Engineer: A histidine on one helix of our target, a bacterial Rrf2 family transcriptional regulator, is ringed by heavy-chain residues of the starting antibody Fv.

Target: MLSKTCDYGLRAVLYVATCLDREYISIGEISEKLNISFHFLTKILQKLTDKNLLISFRGPKGGVKLTRPAGTITLLEIIQAIEGPDFFDKCLLGLEKCKDDNQCPLHQHWSPLRLQLKNLFQQNTLETMAEMLKTNQFRITDLTVRF

Starting Fv: VH: QVQLQQSGAELVKPGASVKLSCKASGYDYDFDVFYWVKQRPGQGLEWIGEIVHFWGSTNFNEKFKSKATLTVDKSSSTAYMQLSSLTSEDSAVYYCTRGFYIEYWGQGTLVTVSA VL: DIQMTQSPASLSVSVGETVTITCRASENIEDFLAWYQQKQGKSPQLLVYAADNLADGVPSRFSGSGSGTQYSLKINSLQSEDFGSYYCQHNYEDHSTFGGGTKLEIK

Backbone model:
């Protein structure tokens, strides 16, 4: 469902959110910890910087930090910044303008599920997710299984 | 505004090396990437490789991995590409580019390899 | 490596016509797709980035569309200054590839 760009972008900002005791987190560190190619990660992080979710620091010690407190940034905001503001308005079959008055065959079942997914991401902040990750009971990498 | 000024035309002999430069001005992105592109006369565009300005990390089209060496001088915002073991196949215009959307292009440097 | 198949290789058209140029990627490139115009003897110029965003200063008669593996550049109401060569380029992950190009000639 989520693109590779969005998947990696979510993981990157969640990692940054676990490091709030440091001002800037280097791109090299994020690349190594998450096993994302450095070059692809720079393109993803630039997209988030352009959307004002990250701020970057210049120079060879450059890195990124969140523009706002982690508790004010929802997972929904990150997903919409990468996938677009209408990501959760899309038809499951990809049909243009699939609405209540021009439905695909799955619309009646997909529409309420889509809303539940959107609400799940809106109800979770980078802070709540980062706190769960810091307990070491949860993970955002899978070095043994490819998605 | 961002400008990319490339070095002047080169006339070189087969087997030699050449080092091309690309100086950026008006630059304001922290992890910007320089790209290099080849275009032979009357032909299309070929991506050679890229170098991350402040980190020096490189990535190459496999075709050019043993042909091109990319470096950057961070203090002068100048990227360099060295082409080695030149042959007539290397006669082309070489562009440097940069920007998140690869929107800034230098004027090109003509390299002519002639016996 | 992700291959970019651009078509057609050339077009001969009249001013005022509408043209469509297509690029197919061998893999999903997640909209990391740009379109360039190159006039003879000049550097390429960006027309469209991220599949469907017009670059600054590009006339609205140009538009990009597509997603996944299939992308198009459309030029409505062709003007005489639009002749030249057109290239698509992906910049997905840690590689880049240009399409083979489309030479647009004014009939």
């Amino acid at each position: 469902m989520l693109s590779k760009t969005c998947d990696y972008g979510l993981r990157a900002v969640l990692y940054v959110a676990t490091c709030l005791d440091r001002e800037y987190i280097s791109i090299g560190e994020i690349s190594e910890k998450l096993n994302i190619s450095f070059h692809f990660l720079t393109k993803i992080l630039q997209k988030l910087t352009d959307k004002n979710l990250l701020i970057s620091f210049r120079g060879p010690k450059g890195g990124v930090k969140l523009t706002r407190p982690a508790g004010t940034i929802t997972l929904l905001e990150i997903i919409q910044a990468i996938e677009g503001p209408d990501f959760f308005d899309k038809c499951l079959l990809g049909l243009e303008k699939c609405k209540d008055d021009n439905q695909c065959p799955l619309h009646q079942h997909w529409s309420p599920l889509r809303l539940q997914l959107k609400n799940l991401f809106q109800q979770n902040t980078l802070e709540t997710m980062a706190e769960m990750l810091k307990t070491n009971q949860f993970r955002i990498t899978d070095l043994t299984v490819r998605f | 505004q961002v400008q990319l000024q490339q070095s002047g035309a080169e006339l070189v002999k087969p087997g030699a090396s050449v080092k091309l430069s690309c100086k950026a001005s008006g630059y304001d992105y922290d992890f910007d990437v320089f790209y290099w592109v080849k275009q032979r006369p009357g032909q299309g565009l070929e991506w050679i490789g890229e170098i991350v300005h402040f980190w020096g990390s490189t990535n190459f089209n496999e075709k050019f991995k043993s042909k091109a060496t990319l470096t950057v001088d961070k203090s002068s915002s100048t990227a360099y590409m060295q082409l080695s073991s030149l042959t007539s196949e290397d006669s082309a215009v070489y562009y440097c580019t940069r920007g998140f959307y690869i929107e800034y292009w230098g004027q090109g440097t003509l390299v002519t390899v002639s016996a | 490596d992700i291959q970019m198949t651009q078509s057609p290789a050339s077009l001969s058209v009249s001013v005022g016509e509408t043209v469509t140029i297509t690029c197919r990627a061998s893999e999903n490139i997640e909209d990391f797709l740009a379109w360039y115009q190159q006039k003879q003897g000049k550097s390429p110029q960006l027309l469209v980035y991220a599949a469907d965003n017009l670059a600054d200063g590009v006339p609205s008669r140009f538009s990009g569309s597509g997603s996944g593996t299939q992308y198009s550049l459309k030029i409505n109401s062709l003007q005489s200054e639009d002749f030249g060569s057109y290239y698509c380029q992906h910049n997905y992950e840690d590689h880049s590839t240009f399409g083979g190009g489309t030479k647009l000639e004014i009939k």

Analyst: That is H39. Nearby, F38 meets the heavy chain, while F40 and K43 meet the light chain. All structures and binding outcomes here are computed predictions, with no assay behind them. Antibody residues carry H: or L:, target residues have no prefix, and numbering runs sequentially along each chain.

Engineer: What does H:F100→S/L:E93→G do?

Analyst: This mutant is superior by the score and becomes the best design so far. In CDR-H3, serine keeps the contact with Q46 and adds a hydrogen bond, which a phenyl ring cannot offer that amide. In CDR-L3, glycine gives up the K4 salt bridge and F40 packing but retains the backbone hydrogen bond to K43. Both mutations carry forward, their contributions unseparated.

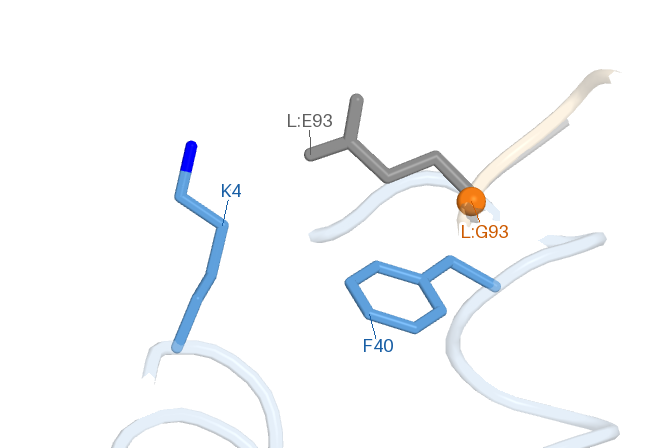
L:E93→G near K4 and F40, with the old side chain gray, the new residue orange and target residues blue. In every panel, a dashed line is a polar contact in that particular model; a bond that most other predictions lack is treated as absent in the text.

Engineer: And H:Y29→P/L:Y92→I?

Analyst: It is far inferior by the score. Proline rests against R58, which the CDR-H1 tyrosine only grazes, and isoleucine still meets F40. However, H:S57 loses its hold on H39. Proline may distort its loop, or isoleucine may be a poor substitute for tyrosine beside an aromatic ring.

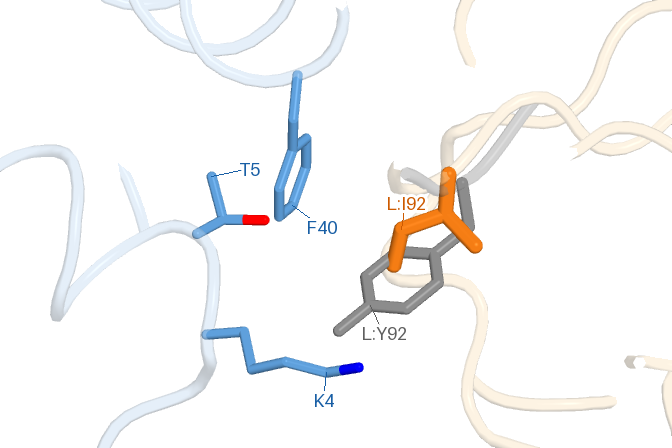
L:Y92→I beside target K4, T5 and F40.

Engineer: How does H:V33→S/H:S57→H fare?

Analyst: By the score, it is inferior to the best design so far. H:33 stays marginal, brushing H39 instead of T42. In CDR-H2, histidine leans on F38 and forfeits serine's hydrogen bond to H39, while H:D30 loses its bond to the R58 backbone. Those polar losses may outweigh the new packing.

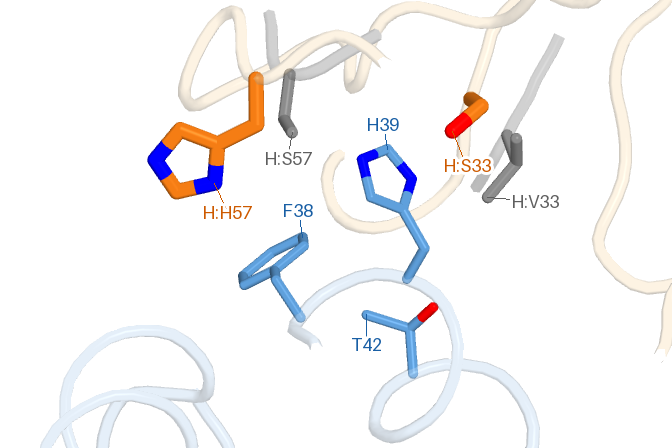
H:V33→S/H:S57→H with target F38, H39 and T42.

Engineer: What about H:D28→Q/L:Y92→H?

Analyst: That pair is inferior by the score. Glutamine in CDR-H1 preserves the backbone hydrogen bond to R58, but loses aspartate's packing and, being neutral, its salt bridge. Histidine still touches F40, though with a smaller, more polar ring. Either mutation could be responsible.

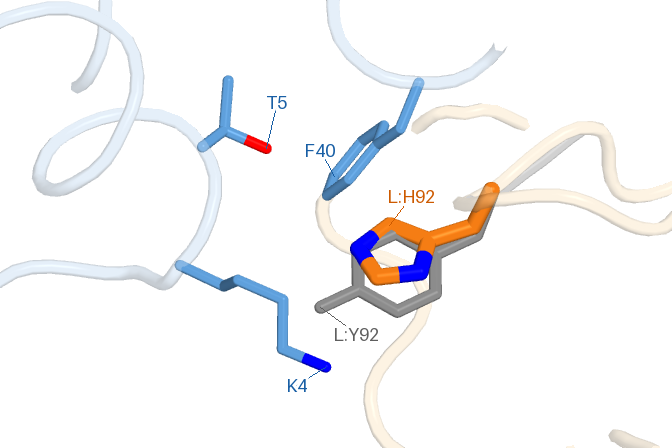
L:Y92→H near target K4, T5 and F40.

Engineer: What happens with L:Y92→R/L:G93→N?

Analyst: The mutant is inferior by the score, and by a wide margin. Beforehand, these CDR-L3 positions supply packing against F40 and a backbone hydrogen bond to K43. Afterwards, the antibody cannot be placed reliably on the target, so there are no new contacts to explain the drop.

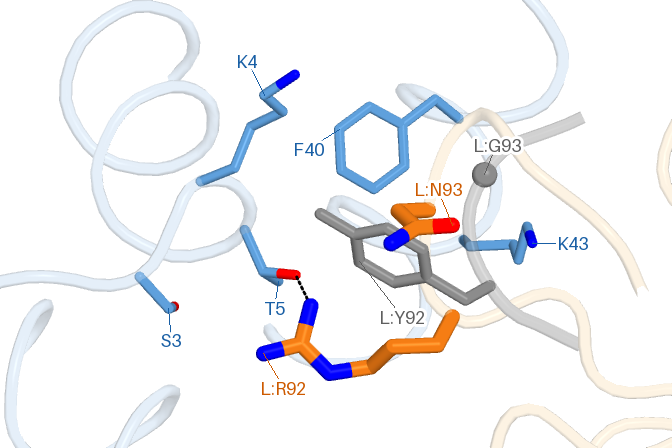
L:Y92→R/L:G93→N with target S3, K4, T5, F40 and K43.

Engineer: And H:V52→M/L:Y92→V?

Analyst: By the score, this is greatly inferior. The original H:V52 sits against F38 and H39, and L:Y92 against F40, but the mutant's binding geometry is too uncertain to read. A long methionine might crowd its site, and a short valine might cover F40 poorly.

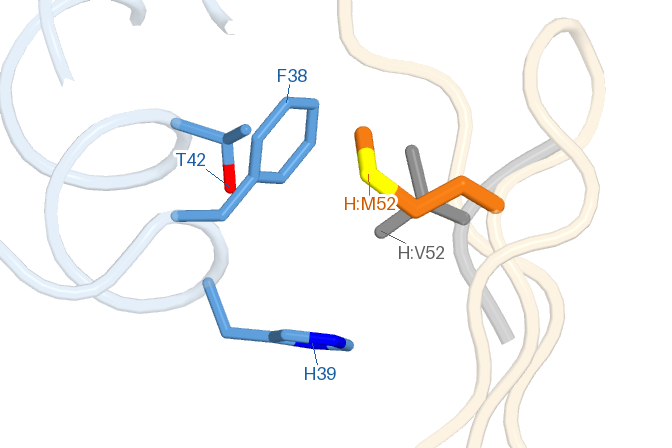
H:V52→M laid onto the earlier design's pose, with target F38, H39 and T42.

Engineer: Where does H:F31→M/L:F32→E land?

Analyst: It comes out inferior by the score. In CDR-H1, methionine keeps I27, L45 and S56 and reaches V64, but lets go of T42 and Q46. In CDR-L1, glutamate trades packing against T5 and F40 for a K47 salt bridge. The hydrogen bond from H:Y101 to D50 also disappears. The new charge pair apparently cannot repay these losses.

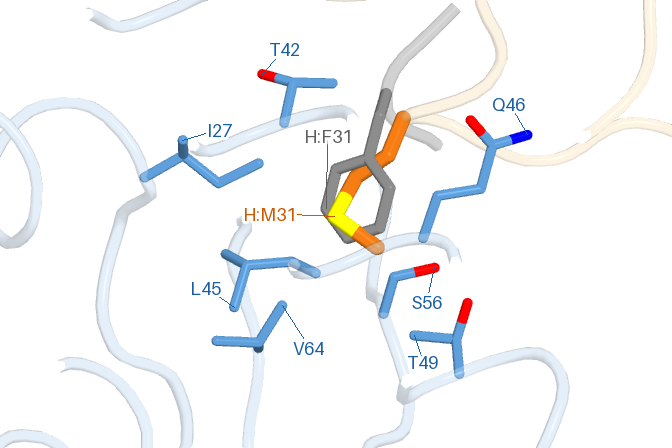
H:F31→M among target I27, T42, L45, Q46, S56 and V64.

Engineer: What comes of H:D28→T/L:G93→E?

Analyst: It is about level by the score, so the best design so far stands. Threonine keeps the backbone hydrogen bond to R58 but sheds the salt bridge and packing there. Glutamate restores the K4 salt bridge and F40 contact. The effects may cancel, or both may be small.

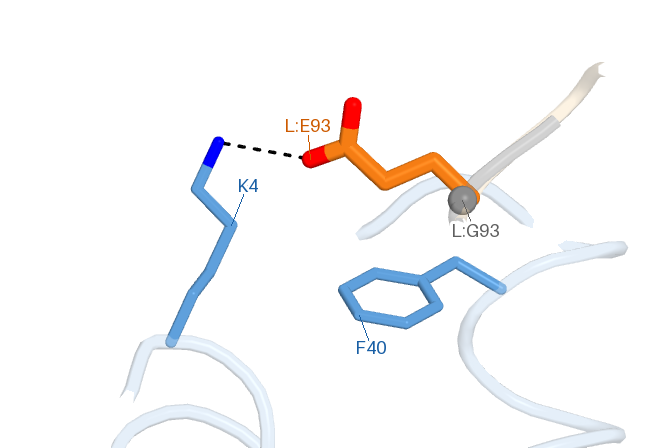
L:G93→E beside target K4 and F40.

Engineer: How about H:V33→I/H:V52→A?

Analyst: Superior by the score, this becomes the best design so far, and both mutations carry forward. Isoleucine lies against H39, whereas valine at H:33 only skims T42. Alanine releases H39 but keeps F38. Meanwhile H:W55 gains contact with G28 and E32, and H:Y101 with Q46, although L:N91 loses its side-chain bond to K43. Enlarging one residue while trimming another may improve the fit around H39.

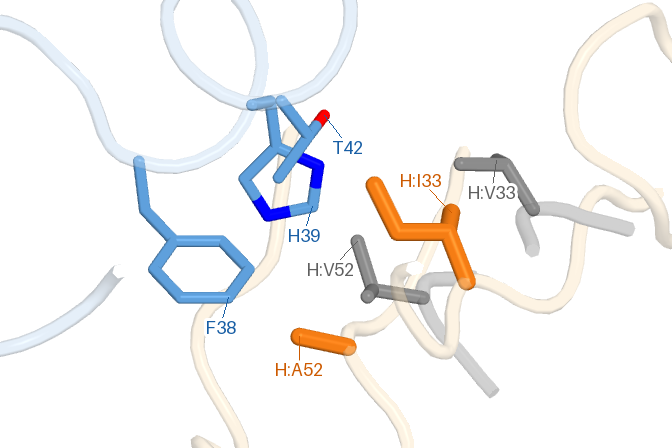
H:V33→I/H:V52→A around target F38, H39 and T42.

Engineer: What does H:F31→D/H:S100→L give?

Analyst: A mutant inferior by the score. Of the patch that phenylalanine covers, aspartate reaches only I27, and a charge probably suits that partly hydrophobic surface badly. Leucine touches Q46 but cannot reproduce serine's hydrogen bond. H:F54 also comes away from G59 and P60.

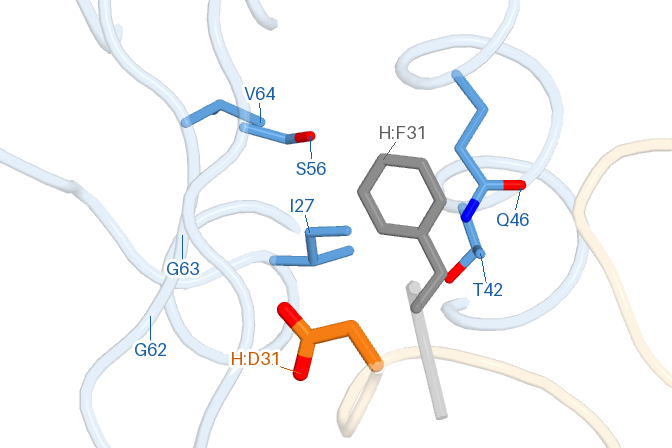
H:F31→D among target I27, T42, Q46, S56 and V64.

Engineer: And L:N53→K/L:G93→E?

Analyst: The score is essentially unchanged, and neither mutation is kept. L:53, in CDR-L2, has no lasting contact with the target as either residue. Glutamate recovers its K4 salt bridge and its packing with K4 and F40, which suggests those contacts add little overall. The backbone bond to K43 persists.

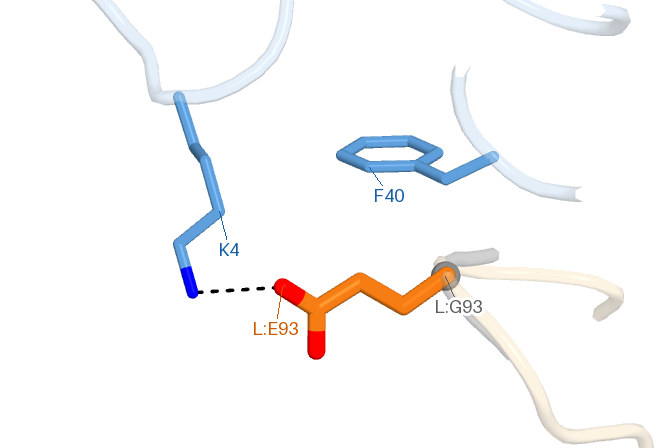
L:G93→E with target K4 and F40.

Engineer: How does H:F54→Y/H:S100→F compare?

Analyst: It is inferior to the best design so far by the score. H:F54 lies against the loop at G59 and P60, while tyrosine only grazes G59. Phenylalanine at H:100 still meets Q46 but lacks the hydrogen bond, and H:Y101 slips off Q46. This fits a preference for serine at H:100 without isolating it.

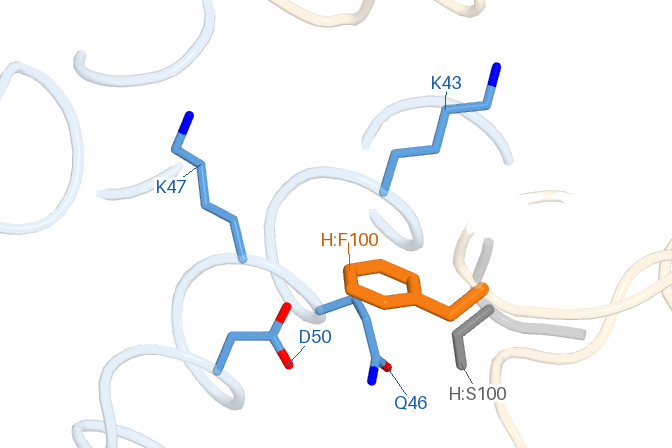
H:S100→F near target K43, Q46, K47 and D50.

Engineer: What about H:I33→Q/H:A52→W?

Analyst: The score marks it as inferior. Glutamine loses isoleucine's H39 contact and finds no stable replacement. Tryptophan spans F38, H39 and T42, but H:F31 loses T42, H:W55 loses E32, and H:S57 loses its backbone bond to H39. The bulky ring plausibly displaces its neighbours.

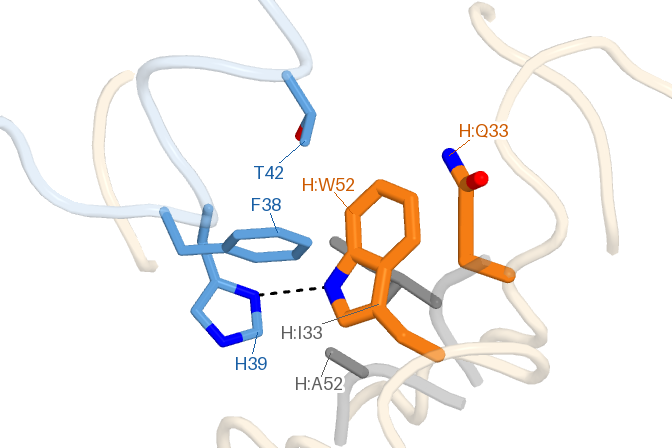
H:I33→Q/H:A52→W beside target F38, H39 and T42.

Engineer: And H:F54→V/L:N91→Y?

Analyst: It roughly ties by the score and is not adopted. Valine abandons G59 and P60, while tyrosine in CDR-L3 preserves asparagine's packing and backbone hydrogen bond with K43. H:Y101 also loses its bond to D50. The lost contacts may be dispensable, or tyrosine may compensate in a way the contacts do not reveal.

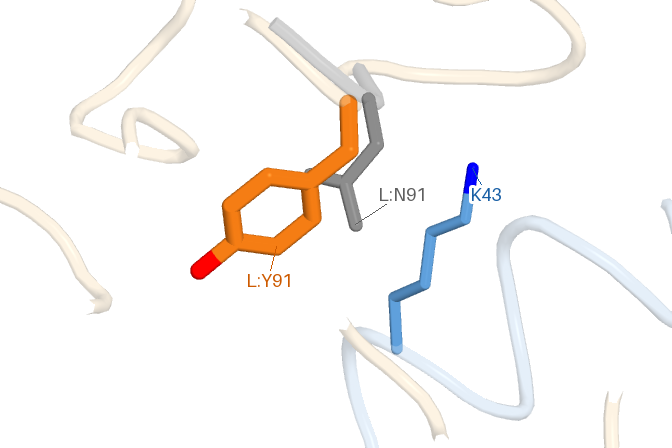
L:N91→Y next to target K43.

Engineer: Which design is best overall?

Analyst: The one carrying H:V33→I/H:V52→A/H:F100→S/L:E93→G. It is superior to the start by the score, and its interface is predicted with moderate confidence.

Final Fv: VH: QVQLQQSGAELVKPGASVKLSCKASGYDYDFDIFYWVKQRPGQGLEWIGEIAHFWGSTNFNEKFKSKATLTVDKSSSTAYMQLSSLTSEDSAVYYCTRGSYIEYWGQGTLVTVSA VL: DIQMTQSPASLSVSVGETVTITCRASENIEDFLAWYQQKQGKSPQLLVYAADNLADGVPSRFSGSGSGTQYSLKINSLQSEDFGSYYCQHNYGDHSTFGGGTKLEIK

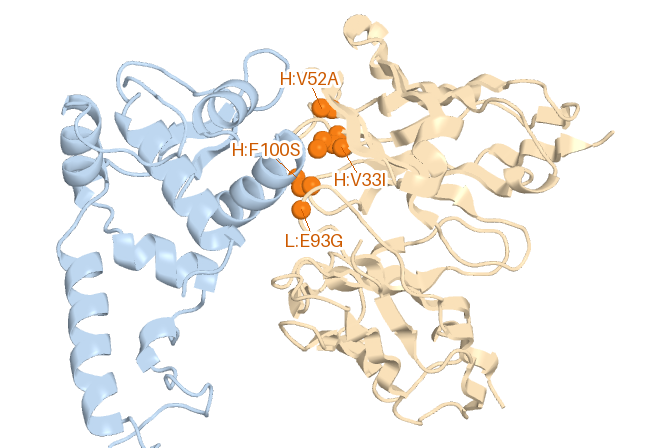
The whole final complex, with the target pale blue, the antibody pale orange and side chains that differ from the start as orange spheres.

Engineer: So what does this target want from a binder?

Analyst: Because the mutations come in pairs, individual preferences are inferences. Around F38 and H39, the predictions favor hydrophobic isoleucine at H:33 together with a small residue at H:52, while H:E50 and H:S57 hydrogen-bond to H39. They favor phenylalanine at H:31 against I27, T42 and L45, aromatic L:F32 and L:Y92 beside F40, and a small hydrogen-bonding side chain at H:100 facing Q46.

L:91 and L:93 seem more permissive, perhaps because they bond to K43 through their backbones. The predictions disfavor long or bulky residues at H:52, polar ones at H:33, and acids in place of H:F31 or L:F32. Every mutant replacing L:Y92 is inferior by the score, and none that adds a salt bridge to K4 or K47 improves predicted binding.